# Shaping a nanobody against RsfS

The target is ribosomal silencing factor RsfS from Acanthopleuribacteraceae: MHTEELLQFVISIAEEFKAVDLKTLHITEKCSFTDYFVIMTGTSTTHIQSIAEEITLRCKKAGHRPTDVEGMSKGEWTLIDFGDVVVHIFSAEKREFYNLEEIWKQIEAPDLDRELAVGQQVAER

The starting binder is a nanobody of 115 residues: QVQLQESGGGLVQAGGSLRLSCAASGSVPIPLAVTWYRQAPGKQREWVATMILGTVLLYASSVEGRFTLSRDNAKNTVYLQMNSLKPEDTAVYYCNLYIGNRNYWGQGTQVTVSS

Here is the predicted structure of the unmutated complex.
């Protein structure tokens, strides 16, 4: 299964199991190993585990065994690593705490948030 | 409060290897990201590599295939193994932990690659 087919397959499973606020980050330009992060919220420990189990099971049946699965037993955050596609399923609290979407901005421009304050001050000169 | 210490820098011939360490002190939750940056004199700090949630490894294209991230959870330490070093890799290397919307920086360790 090609990366884009795997991505759409994962998305369709997550939507079927009512994952909340699903977002896809395309990261190929910054990383040569992983093309996409798929980020979503589960509404309970059981819901997070159920989504993760179904994604893992159906992808394995389709010939895509994950290389790593983390956090299943805790049920607050689960990571499923397929290589080209990495799936993150958070509780709402952990999604806000980790703020994974924001880390991408720092990787692209590591000092930009600090430089924004300096840039604004310099404009007054 | 999180404190970071980088170590393992030094002077090495081109083609050589170094292993940098980023050790965190205190009782620290799993960081969202552990990132290595480097800064050569007169240049902007550039991203080198990131470990996300202890498992996902990302590398800048300039170092991919030559640098490898790893961790030792018992020592609360992340390593950057740098192989096939080039003079262009000369810089101060900084470790960053991103936890709960906060960045924690070390003081940096100097890497100098002679031709």
């Amino acid at each position: 299964m090609h990366t884009e087919e795997l991505l759409q397959f994962v998305i369709s499973i997550a939507e079927e199991f009512k994952a909340v606020d699903l977002k896809t980050l395309h990261i190929t330009e910054k990383c040569s190993f992983t093309d996409y992060f798929v980020i979503m919220t589960g509404t309970s420990t059981t819901h997070i585990q159920s989504i993760a189990e179904e994604i893992t099971l159906r992808c394995k049946k389709a010939g895509h065994r994950p290389t790593d699965v983390e956090g299943m037993s805790k049920g607050e955050w689960t990571l499923i690593d397929f290589g080209d596609v990495v799936v993150h399923i958070f509780s709402a609290e952990k999604r806000e705490f980790y703020n994974l979407e924001e880390i991408w901005k720092q990787i692209e421009a590591p000092d930009l948030d600090r430089e924004l304050a300096v840039g604004q001050q310099v404009a007054e000169r | 409060q999180v404190q970071l210490q980088e170590s393992g820098g030094g002077l090495v011939q081109a083609g050589g290897s170094l292993r940098l360490s980023c050790a965190a002190s205190g009782s620290v939750p799993i960081p969202l990201a552990v990132t290595w940056y480097r800064q050569a004199p007169g240049k902007q700090r550039e991203w080198v590599a990131t470990m996300i949630l202890g498992t996902v490894l990302l590398y800048a294209s300039s170092v991919e295939g030559r640098f490898t991230l790893s961790r030792d959870n018992a020592k609360n330490t992340v390593y950057l193994q740098m192989n096939s070093l080039k003079p262009e890799d000369t810089a101060v290397y900084y470790c960053n932990l991103y936890i709960g919307n906060r960045n924690y920086w070390g003081q940096g360790t100097q890497v100098t690659v002679s031709s």

At the site, the binder's CDR2 lies against target strands bearing F37, W77 and V86, while CDR1 and CDR3 meet a helical stretch around target Y98 and I103. Residues are numbered sequentially along each chain, without an antibody scheme. All structures and binding outcomes here come from computation, and none is measured. Each round alters the working design, meaning the best so far, and is compared with it.

## CDR2 and the target's strands

Will the swaps I52Y, L53F and L58Y together let the binder engage the target more strongly? No, less strongly, the prediction says. Originally, binder I52 touches target F37 and W104, binder L53 touches target W77 and Y98, and binder L58 touches target C31 and W104. The variant cannot be placed reliably. The rings may be too bulky together, but none can be singled out.

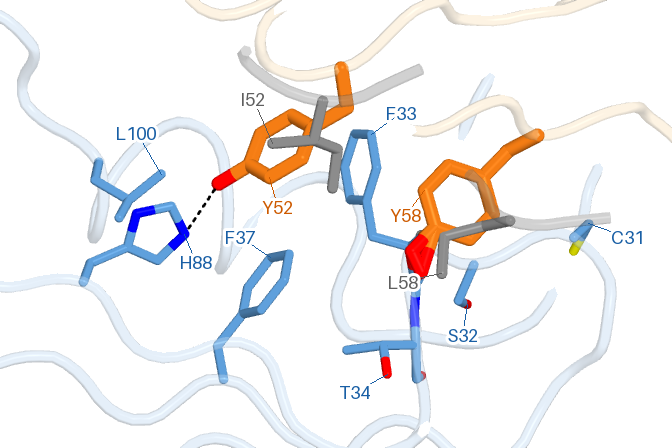
L58Y and I52Y near target C31, F37 and L100, with old side chains gray, new ones orange and target residues blue. Only one of the repeated predictions is pictured each time, with dashes for its possible hydrogen bonds; a bond that most other predictions lack is treated as absent in the text.

## CDR1, CDR3 and the target's aromatic rings

Could A33N give the binder a tighter hold? Yes, a far tighter predicted hold, and this becomes the working design. The alanine only grazes target I103, whereas asparagine rests against target W77. The binder shifts, bringing its P31 onto W77 too, while its L32 leaves target Y98, L100 and I103. The gain may owe much to this reseating.

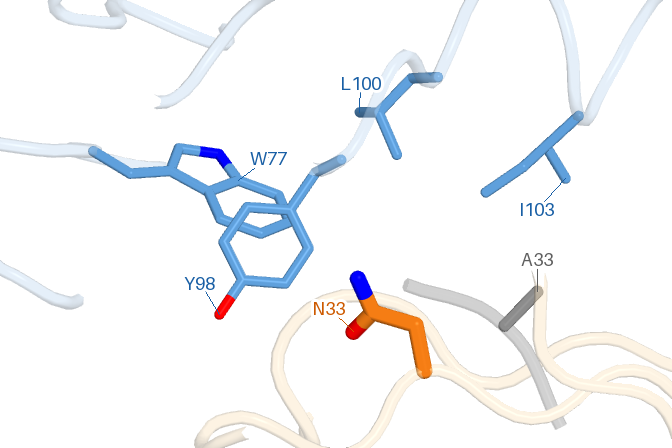
A33N beside target W77, Y98, L100 and I103.

Does I99F make this a weaker binder? Not weaker, just about equivalent in the model, so we leave it aside. Isoleucine touches target F97 and Y98, and phenylalanine only F97. Binder P29 picks up both rings, but binder P31 and N33 lose target W77, so the changes plausibly cancel.

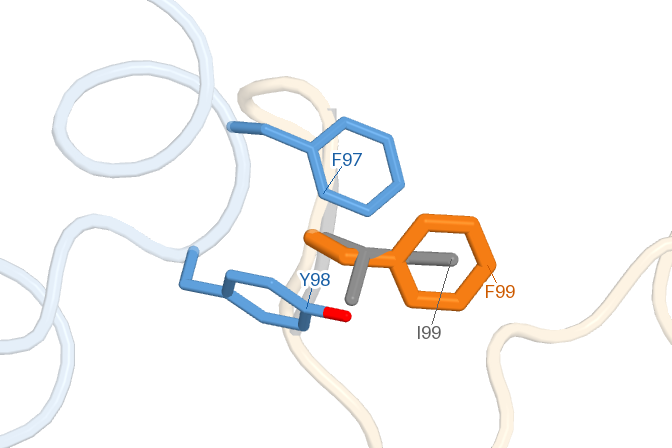
I99F beside target F97 and Y98.

Does T35Q weaken or strengthen the grip? Neither, as the computed grip is essentially unchanged, and the threonine stays. The longer glutamine settles against target I103, which threonine hardly reaches. Meanwhile, the salt bridge from binder R45 to target D111 disappears, perhaps offsetting the gain.

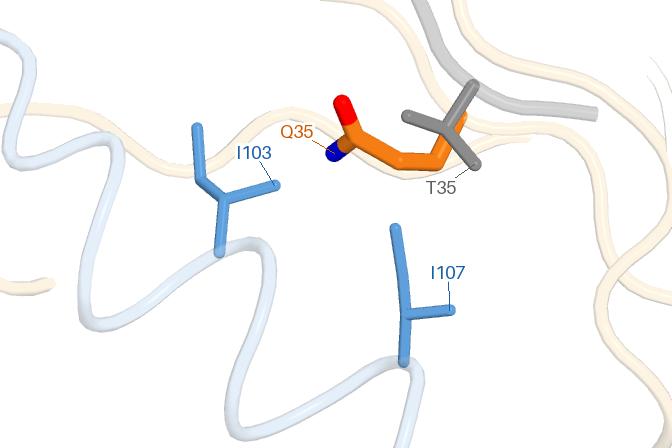
T35Q beside target I103 and I107.

Could N33F boost binding? No, it is predicted to reduce it. The ring keeps asparagine's contact with target W77 and adds L100 and I103. But the binder moves, its P31 leaves W77, and its I30 loses a backbone hydrogen bond to target Y98. Since alanine also fares worse, this position seems to suit a modest, polar side chain.

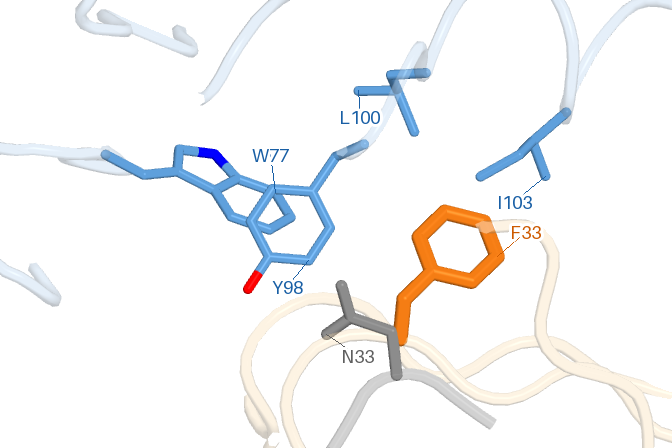
N33F beside target W77, Y98, L100 and I103.

Will I30V let the binder engage more strongly? No, the model has it engaging about as strongly, and we keep isoleucine. The backbone hydrogen bond to target Y98 fades to a light touch. As the pose adjusts, binder N33 trades target W77 for I103 and binder P29 gains target F97, so that bond appears replaceable.

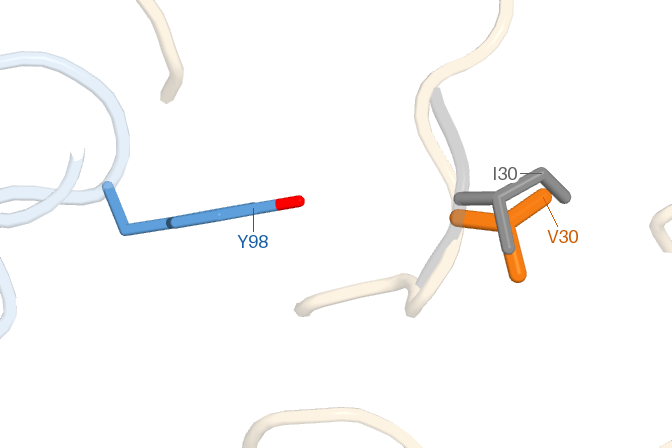
I30V beside target Y98.

## CDR2 and the surface around target F37 and L79

Could I52L, V56F and I99F together give a tighter hold? Yes, a tighter hold is predicted, and all three enter the working design. Binder position 52 keeps target F37, W77 and L100, and binder F99 again touches only target F97. At binder position 56, valine reaches just target L79, while phenylalanine also covers F37, D81 and V86. Covering this largely hydrophobic patch may help, though the round cannot apportion the credit.

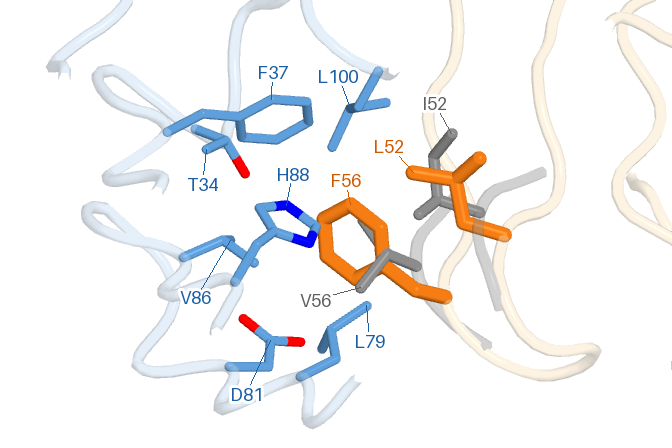
I52L and V56F among target F37, L79, D81, V86 and L100.

Do F56V, Y59V and N103D together make a weaker binder? Yes, a weaker one in the model. Binder position 56 retreats to target L79 alone, and binder position 59 only skims the loop around target C31, before and after. Binder D103 gains a salt bridge to target R114. The lost hydrophobic cover is a plausible cost, but the swaps are not separated here.

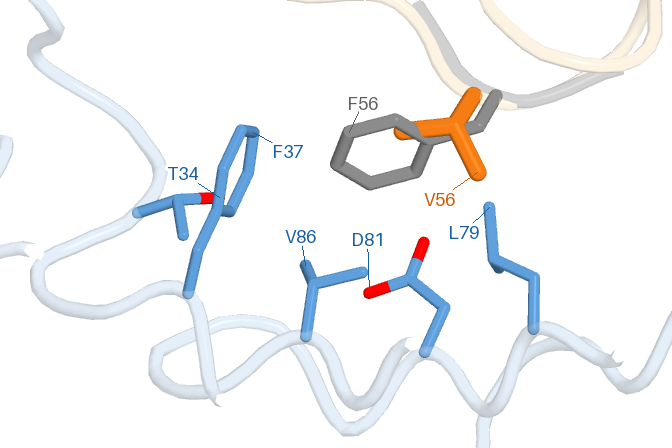
F56V beside target F37, L79, D81 and V86.

Does F56L weaken or strengthen the grip? It strengthens the predicted grip, and leucine is carried forward. It retains target F37, L79 and V86 while dropping D81, so it may cover the greasy patch without crowding a charged group. The framework benefits too: binder Y37 gains target I107, binder Q44 gains target P110, and binder R45 forms a salt bridge with target D111.

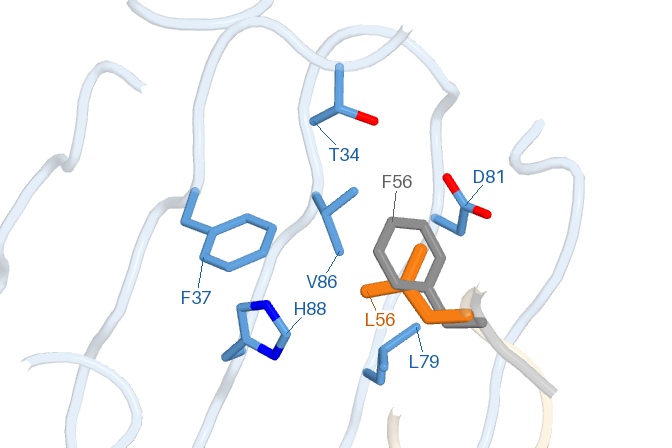
F56L beside target F37, L79, D81 and V86.

Could L52F boost binding? No, the model expects it to fall. Both side chains touch target F37 and L100, but the ring exchanges W77 for I103. The binder shifts, pulling its N33 off target W77 and its L53 off target L79. A rigid ring here probably displaces neighbours that leucine accommodates.

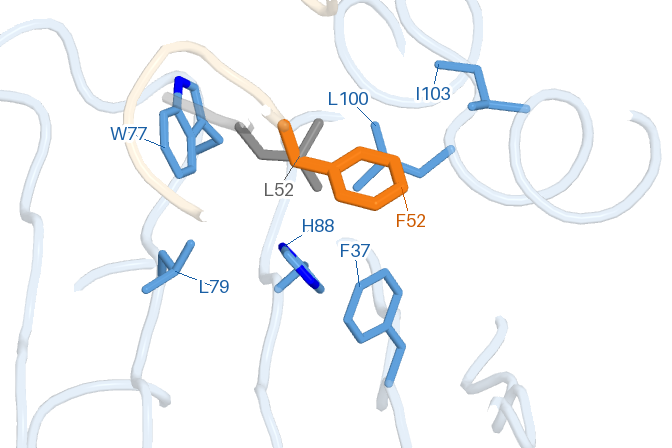
L52F among target F37, W77, L100 and I103.

Will L53P let the binder engage more strongly? No, far less strongly by the prediction. Leucine lies on target W77 and L79, whereas proline leaves both for target Y98. The pose changes, and binder P29 and N33 lose their aromatic partners. Proline is short and constrains the backbone, and either property could unsettle this loop.

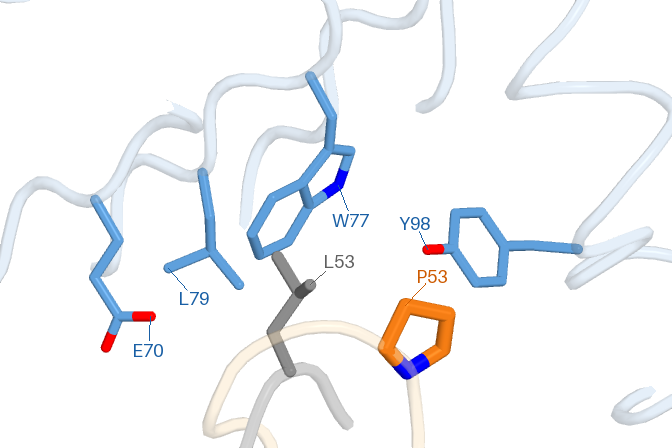
L53P beside target E70, W77, L79 and Y98.

## CDR3 and nearby target charges

Could N103D on its own give a tighter hold? No, the computed hold is looser. Asparagine's hydrogen bond to target Q106 gives way to a salt bridge with target R114, while binder Q44 and R45 lose target P110 and D111. The new charge pair apparently fails to repay those losses. This swap may also have contributed to the earlier setback alongside F56V and Y59V.

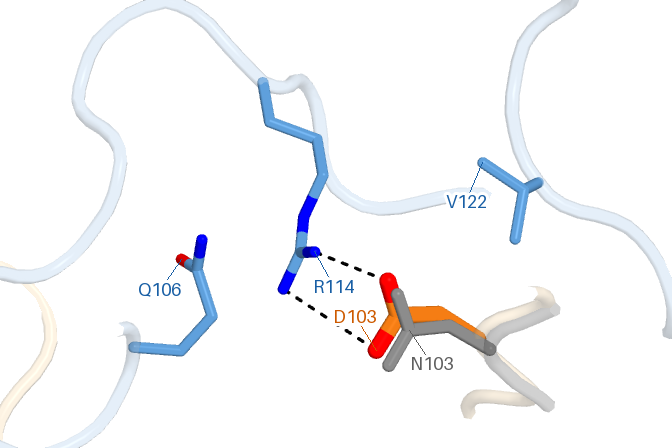
N103D near target Q106, R114 and V122.

Does N101K make this a weaker binder? Not weaker, merely comparable in the prediction, so asparagine remains. It only brushes target E96, F97 and N99, while lysine lies against E96 and forms a salt bridge. Such pairs often gain little, because both charges must give up favorable contact with water.

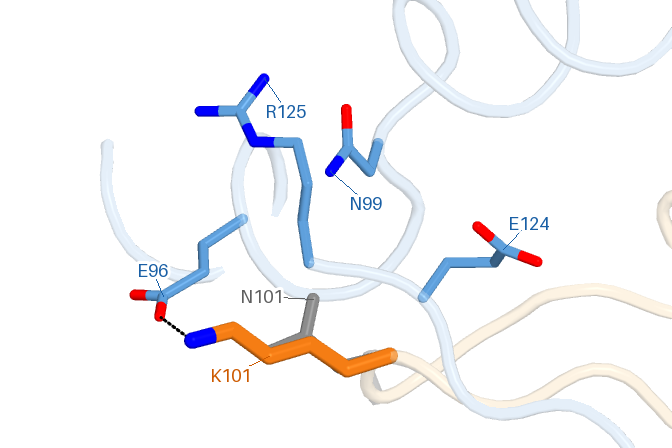
N101K near target E96, N99, E124 and R125.

## Around target E70, W77 and F97

Does T55L weaken or strengthen the grip? It weakens the modelled grip greatly. Threonine hydrogen-bonds to target D68 and touches E70, and leucine keeps only E70. Binder Y59 also loses its backbone hydrogen bond to target S32. A small hydroxyl-bearing residue probably suits this acidic edge better than a larger hydrocarbon.

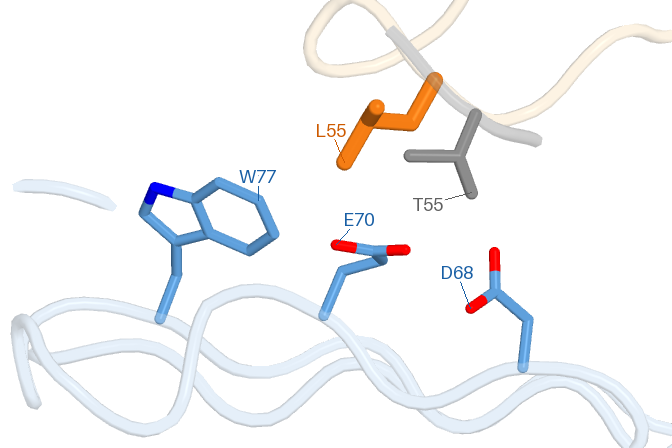
T55L beside target D68, E70 and W77.

Could F99D boost binding? No, predicted binding drops sharply. Phenylalanine rests against target F97, but with aspartate the model finds no dependable pose, leaving no new contacts to read. Since isoleucine and phenylalanine perform alike here, the likely requirement is a hydrophobic side chain.

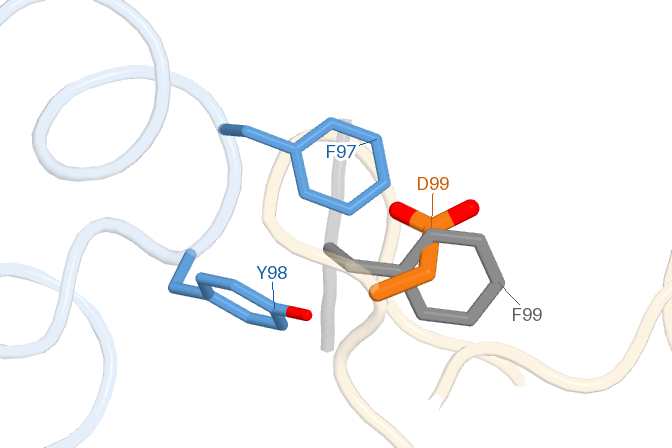
F99D near target F97 and Y98, with the variant laid onto the earlier design's pose.

Will N33E, Y98L and F99I together let the binder engage more strongly? No, far less strongly in the model. Binder E33 keeps target W77 and adds target Y98. Binder L98 retains target E102 and I103 but loses N99, and binder I99 still meets target F97. The pose shifts, breaking the hydrogen bond from binder N103 to target Q106. A charge among aromatic rings could be costly, though no swap is isolated.

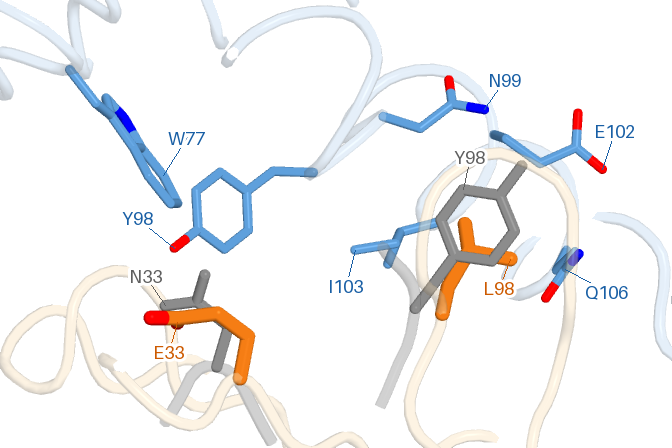
Y98L and N33E among target W77, Y98, N99, E102 and I103.

Could L53K give a tighter hold? Yes, the hold is predicted to tighten, and lysine joins the working design. It keeps leucine's contacts with target W77 and L79, reaches E70, and hydrogen-bonds to the W77 backbone. Its long carbon stem seems to do leucine's job while its charged tip suits the acidic surroundings. The gain comes even though binder R45 loses its salt bridge to target D111.

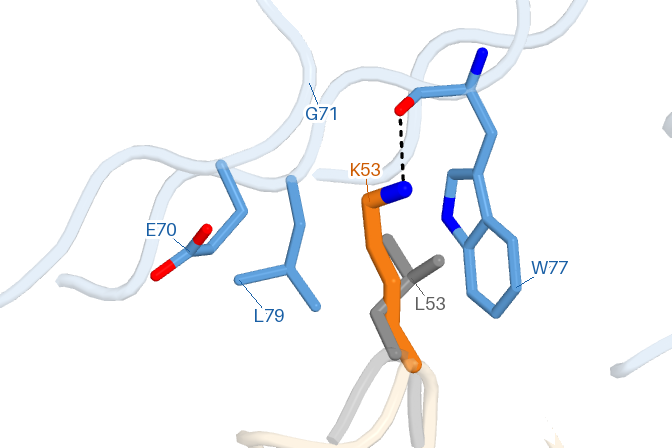
L53K beside target E70, G71, W77 and L79.

Does K53V make this a weaker binder? Yes, a much weaker one, the model predicts, so lysine stays. Valine still touches target W77 and L79 but loses E70 and the hydrogen bond to the W77 backbone. This supports the inference that reach and a polar tip matter here, beyond hydrophobic contact alone.

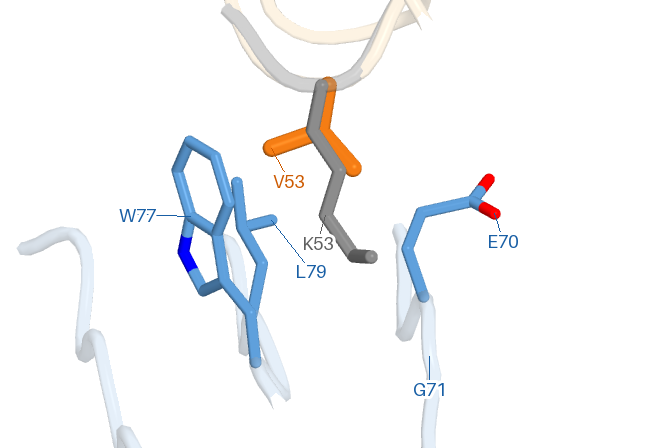
K53V beside target E70, G71, W77 and L79.

## The whole interface

The best design carries A33N, I52L, L53K, V56L and I99F. It has a confidently modelled interface and is predicted to bind far better than the start.

Its sequence is: QVQLQESGGGLVQAGGSLRLSCAASGSVPIPLNVTWYRQAPGKQREWVATMLKGTLLLYASSVEGRFTLSRDNAKNTVYLQMNSLKPEDTAVYYCNLYFGNRNYWGQGTQVTVSS

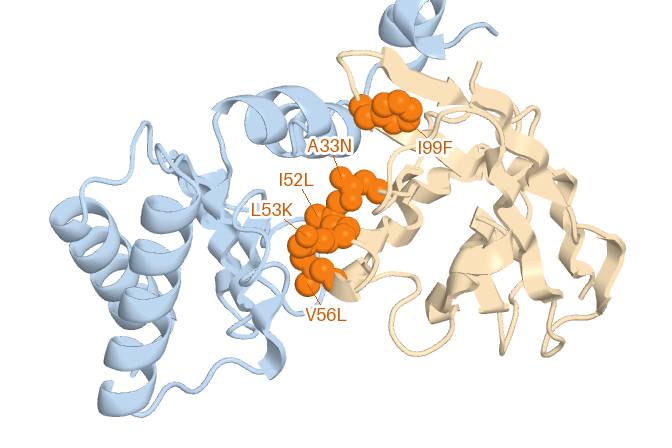
The final complex, with the target pale blue, the binder pale orange and side chains that differ from the start as orange spheres.

What does this target want from a binder? The predictions favor medium-sized aliphatic side chains over target F37, L79, V86 and L100, supplied by binder L52 and L56. Around target W77, they favor a modest polar residue at binder position 33 and a long, positively tipped one at 53. Binder position 55 prefers threonine to leucine beside target D68 and E70, although its D68 hydrogen bond is not evident in the final model. Binder position 99 wants a hydrophobic partner for target F97, and position 103 a neutral hydrogen-bonding partner for target Q106.

Around these, binder P29 and P31 rest on the target's aromatic rings, binder Y98 lies along target N99, E102 and I103, and binder W47, Y59 and S61 hold the target loop from K30 to S32.

The predictions argue against phenylalanine at binder positions 33 and 52, proline or valine at 53, leucine at 55, and aspartate at 99 or 103. They give little reason to chase salt bridges for their own sake, and they favor side chains that fit without pushing their neighbours off the target.